The target is a DUF3168 domain-containing protein from Bacillaceae.

Target sequence: MMNLLKYLFTLLSQAQKPVYFEQAPEKDSITLAPPKFPYIVFKLPDSLNVENDRQDYSLIIDIWDNRTDTTALENLTSQVDKLLYRLRVTDMNQFLMFERENRLMIPDEDTSIKRRQLQYTVKQYER

Starting nanobody, numbered sequentially: QVQLQESGGGLVQPGGSLRLSCAASGTTFSSEYVGWYRQAPGKERELVASIIFGGALAYAESVEGRFTISRDNVKNTLYLQMNSLKPEDTAMYYCRDTDSNSWGQGTQVTVSS

Structure prediction before any mutation:
């Protein structure tokens, strides 16, 4: 579990945008300003034991922006997806397989806010 | 700031092998993330393989079992051993280091059928 969070932070940071777990803070703890758009939020809302040595996690990634032209947001969403798409990660204790489930555009009440969502299953096998 | 120079590309027949090298200068490679990407004509760059913190290895499914990433910290060099090459592996290959946010000019790999 702890390695999965660090792997996700490391991998998602390759998009070179702010990355947050569960929710963006009202103020970034370093800059003391609101998170700079565009930014990435990931969540692991649930998990399921599938077999004795396999657990499946739901991975939800939201990508947020505030620009009217969404071309850059679409490109960023694709870049994030390519970092994880069918990725296999191995360490001493586990093997992870990423499977993309969905890519969605989610409207916001504030029409100046744009949101794209990527959904994955992360299959974790114990070694 | 680290500067990256890729080498080792070339023309090879399907089923052949190549070993790519990426020499870093200026500073050493990061321990957090180093990796190889590729870009075929008309496509966006995609991740091929990386070494992430703690020595974990990540591979795209399309190359798993055929490609092996490694690093030599004494020589400050990142390697990609590419075996069982296929025409779809044809691309410009780039190395990347987390700390540099920079790319080299790349090395061309061409697999002719």
């Amino acid at each position: 579990m702890m390695n999965l969070l660090k792997y996700l932070f490391t991998l998602l940071s390759q998009a070179q945008k702010p990355v947050y777990f569960e929710q963006a803070p009202e103020k970034d703890s370093i800059t003391l300003a609101p998170p700079k758009f565009p930014y990435i939020v990931f969540k692991l809302p649930d998990s399921l034991n599938v077999e004795n040595d396999r657990q499946d996690y739901s991975l939800i990634i939201d990508i947020w922006d505030n620009r009217t032209d969404t071309t850059a947001l679409e490109n960023l969403t694709s870049q994030v997806d390519k970092l994880l798409y069918r990725l296999r990660v191995t360490d001493m204790n586990q093997f992870l397989m990423f499977e993309r489930e969905n890519r969605l555009m989610i409207p916001d009440e504030d029409t100046s806010i744009k949101r794209r969502q990527l959904q994955y299953t992360v299959k974790q096998y114990e070694r | 700031q680290v500067q990256l120079q890729e080498s080792g590309g070339g023309l090879v027949q399907p089923g052949g092998s190549l070993r790519l090298s990426c020499a870093a200068s200026g500073t050493t490679f990061s321990s957090e993330y180093v990796g190889w990407y590729r870009q075929a004509p008309g496509k966006e760059r995609e991740l091929v393989a990386s070494i992430i913190f703690g020595g974990a290895l990540a591979y795209a499914e399309s190359v798993e079992g055929r490609f092996t990433i490694s690093r030599d910290n004494v020589k400050n060099t990142l390697y990609l051993q590419m075996n069982s090459l296929k025409p779809e592996d044809t691309a410009m290959y780039y190395c990347r280091d987390t700390d540099s946010n920079s790319w080299g000019q790349g090395t061309q790999v061409t697999v002719s059928s």

All the structures and binding effects here are inferred by computation, not observed.

We begin with E32I and L57R. This variant, built from the starting sequence, is predicted to be by far the weaker binder. In the nanobody's CDR1, E32 only grazes target T10, while L57 in CDR2 forms a backbone hydrogen bond with T90 on a target strand. The variant finds no reliable binding position, so we cannot tell which edit is responsible.

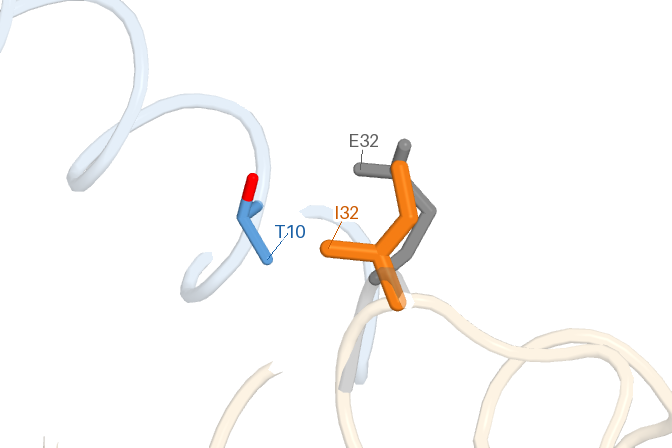
E32I near target T10, overlaid on the parent pose, with the old side chain gray, the new one orange and target residues blue. Throughout, dashed lines are the polar contacts of just the one model drawn; a bond that most other predictions lack is treated as absent in the text.

Next come A56R, A58G and N101P. If tested, they should come out far behind the parent sequence. The two CDR2 alanines rest against target Y7 and L87, and N101 in CDR3 hydrogen-bonds to target Q16. No dependable complex emerges. Arginine may crowd the site, glycine removes a methyl contact, and proline gives up a polar side chain, so all are suspects.

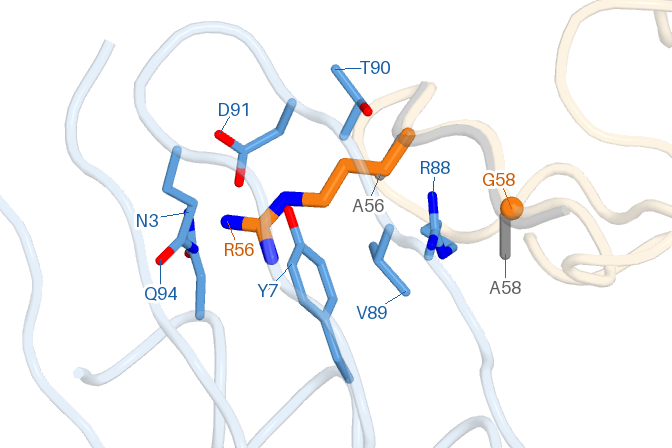
A56R and A58G overlaid on the parent pose, near target Y7, V89 and T90.

Now take E32W with F53Y. Computationally, this binder compares very unfavorably with the parent sequence. F53, in CDR2, lies against K6 and Y7 of a target helix, and E32 sits at the margin. With no settled pose, the cause is unclear, though both variants placing a hydrophobic residue at 32 fare badly.

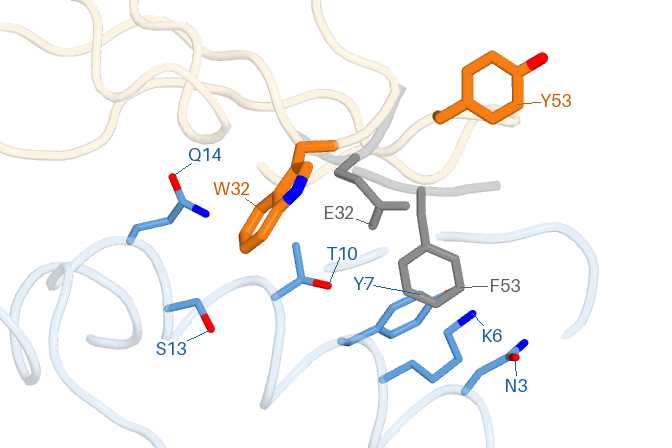
E32W and F53Y overlaid on the parent pose, near target K6, Y7 and T10.

The fourth trial pairs F53Y with G55D. Once they are made, the binder is expected to grip more tightly than the parent sequence. The tyrosine keeps target K6 and trades the Y7 contact for a hydrogen bond to T10, something phenylalanine's ring cannot offer. D55 brushes target T90, where glycine had no steady contact. In the framework, Y37 and L47 meet target L83 and E46 meets target K82, although E44 loses its salt bridge to that lysine. Tyrosine is evidently tolerated at 53, which casts suspicion on E32W in the previous trial. We carry both edits forward.

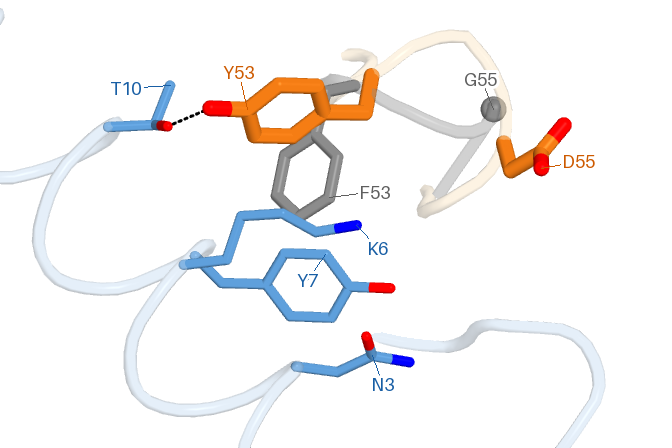
F53Y and G55D with target N3, K6, Y7 and T10.

From this new parent sequence we build I52V, A58V and R96Y. The result is predicted to be a much weaker binder, with no trustworthy pose. I52, in CDR2, nestles against Y7, T10 and L11 of the target helix, and valine may be too short to fill that spot. But the variant also adds bulk beside target L87 and replaces a CDR3 arginine that skims target Q16.

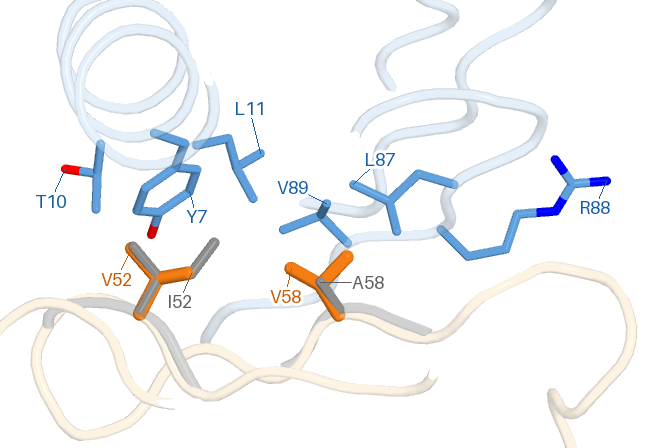
I52V and A58V overlaid on the parent pose, near target Y7, L11 and L87.

Then we have S31I and Y33F, both in CDR1. In a test, they should come out ahead of the parent sequence. Position 31 has no steady target contact before or after. F33 lies against target T10 and Q14 just as tyrosine did, suggesting that the hydroxyl is dispensable. The framework contacts from Y37 and E46 drop away, so the contacts alone don't explain the gain. Both edits stay.

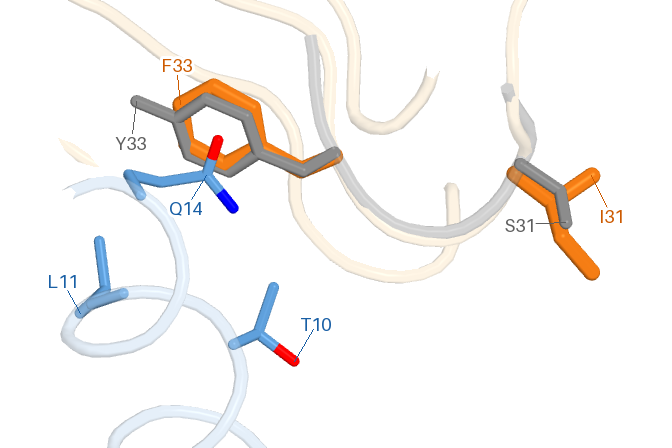
Y33F and S31I with target T10, L11 and Q14.

Consider F33N with L57V. In the calculations, this pair binds far less favorably than the parent sequence. Asparagine still touches target T10 and hydrogen-bonds to its backbone and to Q14, while V57 keeps the backbone bond to T90. Binder Y37 also bonds to target Q14, and Y53 meets target Y7. However, A58 loses target V89, and framework E61 loses its backbone bond to target R86. The new polar contacts apparently cannot make up for a missing ring and a loosened hold along the strand.

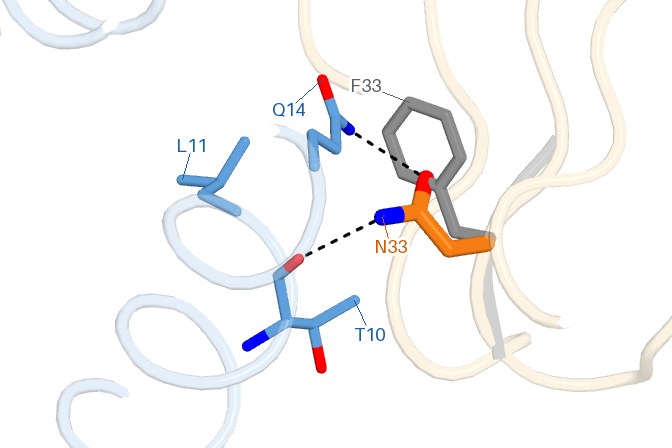
F33N with target T10, L11 and Q14.

The eighth trial is I52T with R96K. With these made, the binder is expected to hold on far more loosely than the parent sequence. No convincing complex forms. Lysine keeps the positive charge at a position only grazing target Q16. Threonine is the more drastic edit, putting a shorter, polar side chain where isoleucine met target Y7, T10 and L11.

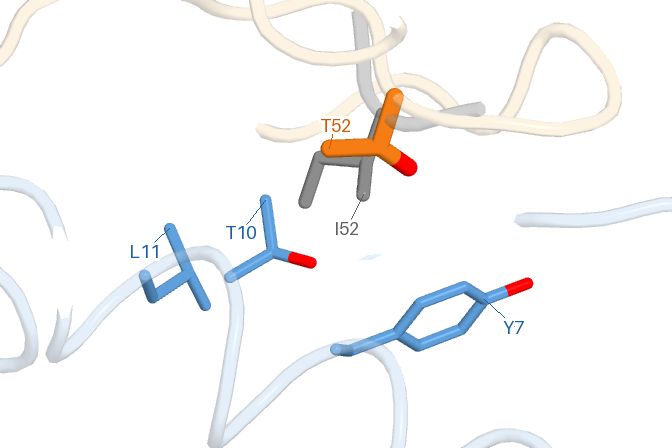
I52T overlaid on the parent pose, near target Y7, T10 and L11.

We turn to L57V and A58Y. Built from the parent sequence, this variant is modelled as much the weaker binder and has no clear placement. We have already seen V57 keep its bond to target T90, so tyrosine is the likelier cause. A58 tucks against target L87 and V89, where a large ring may not fit.

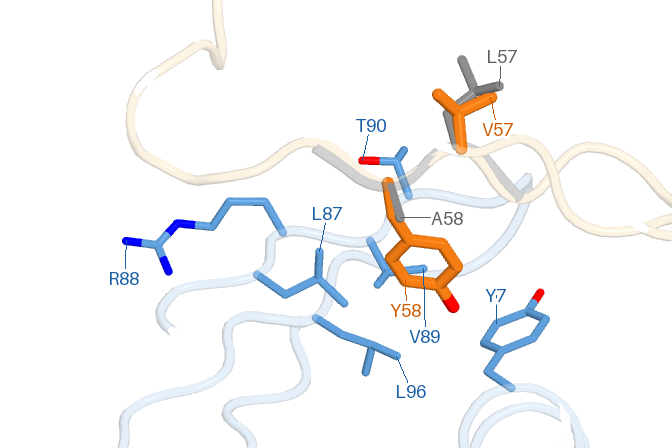
A58Y and L57V overlaid on the parent pose, near target L87, V89 and T90.

Next are Y53L, T98G and D99G. If tested, they should finish ahead of the parent sequence. Leucine gives up target T10 and lies against K6 and Y7, suggesting that a nonpolar side chain here need not be aromatic. In CDR3, neither old residue had a steady contact, and of the glycines only G98 brushes the target, at Q14. Meanwhile, binder D55 hydrogen-bonds to target Y7 and R96 to target Q14. These gains may outweigh L47 leaving target L83 and D55 approaching the similarly negative target D91. We cannot divide the credit, and all three edits go forward.

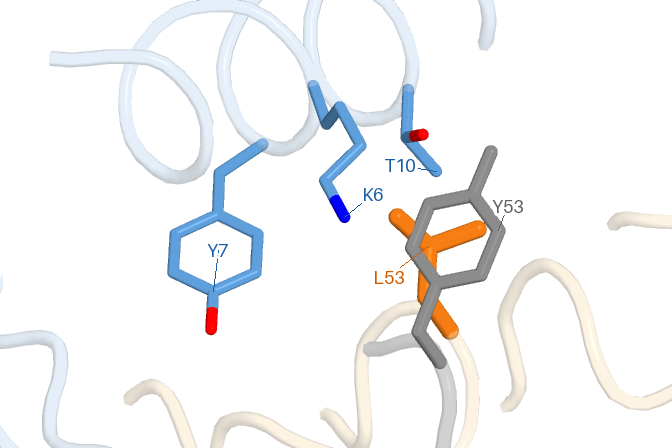
Y53L with target K6, Y7 and T10.

Now we try I52Y and D55Q. Computationally, the binder compares very poorly with the parent sequence and settles into no reliable pose. Glutamine would ease the repulsion from target D91, but might disturb the bond to target Y7. Tyrosine may be too bulky for isoleucine's place against the helix. Variants with smaller, more polar and larger residues at 52 all fare badly, though each carries other edits.

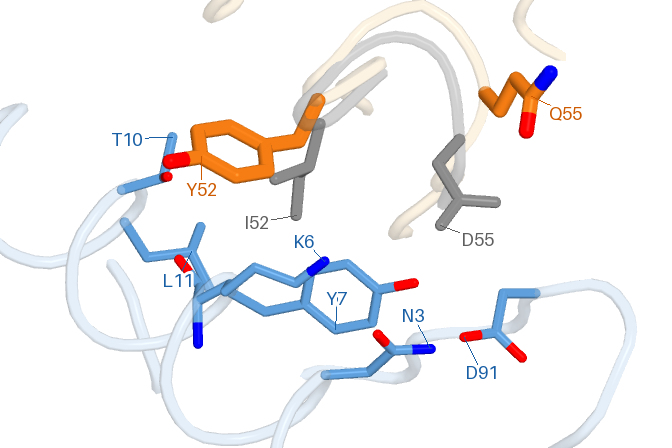
I52Y and D55Q overlaid on the parent pose, near target Y7, L11 and D91.

The twelfth trial combines Y59W and R96K. Once they are made, the binder is predicted to grip about as tightly as the parent sequence. In CDR2, W59 keeps the backbone bond to target R88 and spreads its larger ring over R88, T90 and F95, while framework E64 loses touch with R88. K96 bonds to target Q14 as arginine did, and also reaches its backbone. The gains and loss may cancel, and the parent sequence stands. Lysine seems acceptable at 96, which points to I52T in the eighth trial.

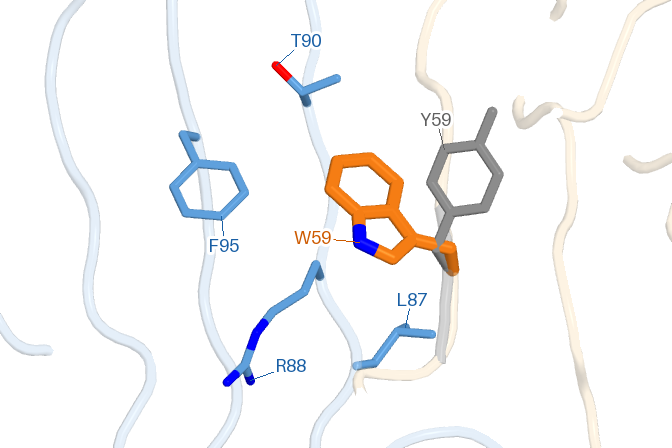
Y59W with target L87, R88, T90 and F95.

Let's look at A56L with L57W. This variant is predicted to bind far more weakly than the parent sequence. L56 keeps target Y7 and adds M2 and V89, while W57 keeps the T90 backbone bond and leans on target D91. D55 is no longer close to that aspartate, but binder F33 loses target T10 and I52 loses target Y7. The extra bulk plausibly pries these residues off the helix.

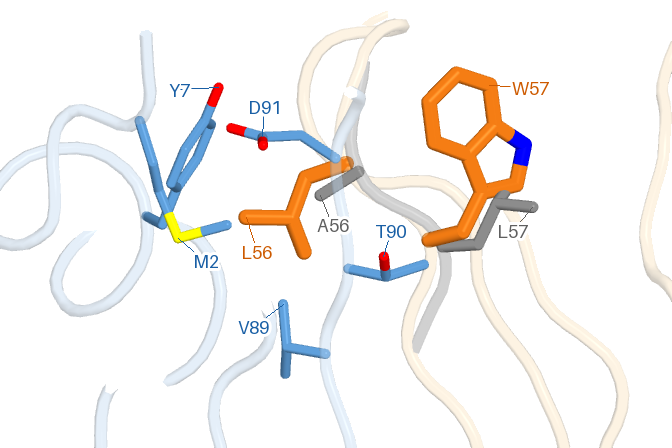
A56L and L57W with target M2, Y7, V89, T90 and D91.

Then come L53I, Y59F and G98R. Put to the test, they should fall far behind the parent sequence. Isoleucine moves the branch of a side chain resting on target K6 and Y7. Phenylalanine could in principle keep the backbone bond to target R88, and arginine adds bulk and charge near target Q14. Without a credible pose, the cause stays open.

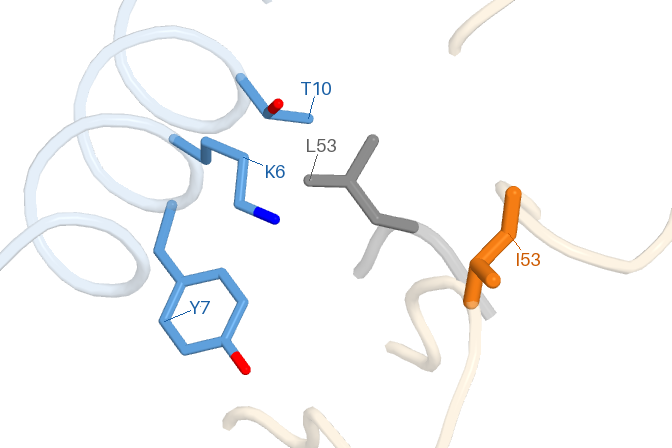
L53I overlaid on the parent pose, near target K6, Y7 and T10.

Take F33L with L57W. In the model, this binder compares very unfavorably with the parent sequence. Position 33 leaves target T10 and Q14 for Y125. W57 touches target T90, Q94, F95 and R127 but lacks the backbone bond, and D55 parts from both target Y7 and D91. The nanobody appears to have shifted to a different, poorer fit.

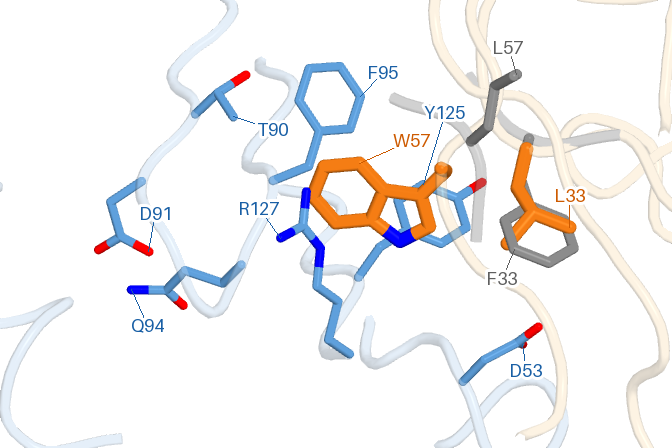
L57W and F33L near target T90, F95, Y125 and R127, with the parent binder overlaid on the new pose.

We come to S30N, D55G and G99D. With these in place, the binder is expected to grip far more loosely than the parent sequence, and its position is uncertain. Binder positions 30 and 99 have no steady contacts, while glycine at 55 removes the side chain bonded to target Y7. That loss may matter, but the starting nanobody docks with both G55 and D99, so their effect probably depends on the surrounding sequence.

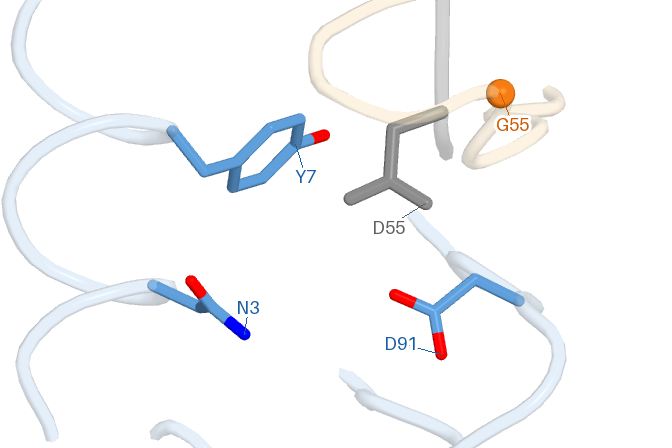
D55G with target N3, Y7 and D91.

The best design overall comes from the tenth trial. Relative to the start, it carries S31I, Y33F, F53L, G55D, T98G and D99G, and it is predicted to bind far better, with a confidently modelled interface.

Final sequence: QVQLQESGGGLVQPGGSLRLSCAASGTTFSIEFVGWYRQAPGKERELVASIILGDALAYAESVEGRFTISRDNVKNTLYLQMNSLKPEDTAMYYCRDGGSNSWGQGTQVTVSS

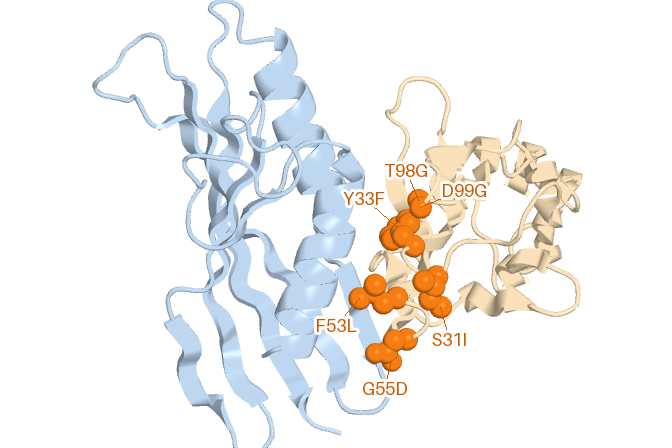
The final complex, with the target pale blue, the binder pale orange and side chains that differ from the start as orange spheres.

So what does this target want? Remembering that every edit is tried in combination, the predictions favor nonpolar coverage of its helix: an aromatic ring at binder position 33 against T10 and Q14, isoleucine at 52 against Y7, T10 and L11, and leucine at 53 against K6 and Y7. Aspartate at 55 supplies a hydrogen bond to target Y7, despite the nearby D91.

Along the target strand, they favor backbone bonds from binder 57, 59 and 61 to T90, R88 and R86, with small alanines at 56 and 58 and tyrosine or tryptophan at 59. Binder E61 complements the target's R86 and R88. In CDR3, arginine or lysine at 96 suits target Q14, and N101 suits target Q16.

The predictions argue against replacing binder I52, losing the ring at 33, adding bulk at 56 through 58, or making 32 hydrophobic. They favor keeping the helix and strand engaged together over adding contacts at the expense of either.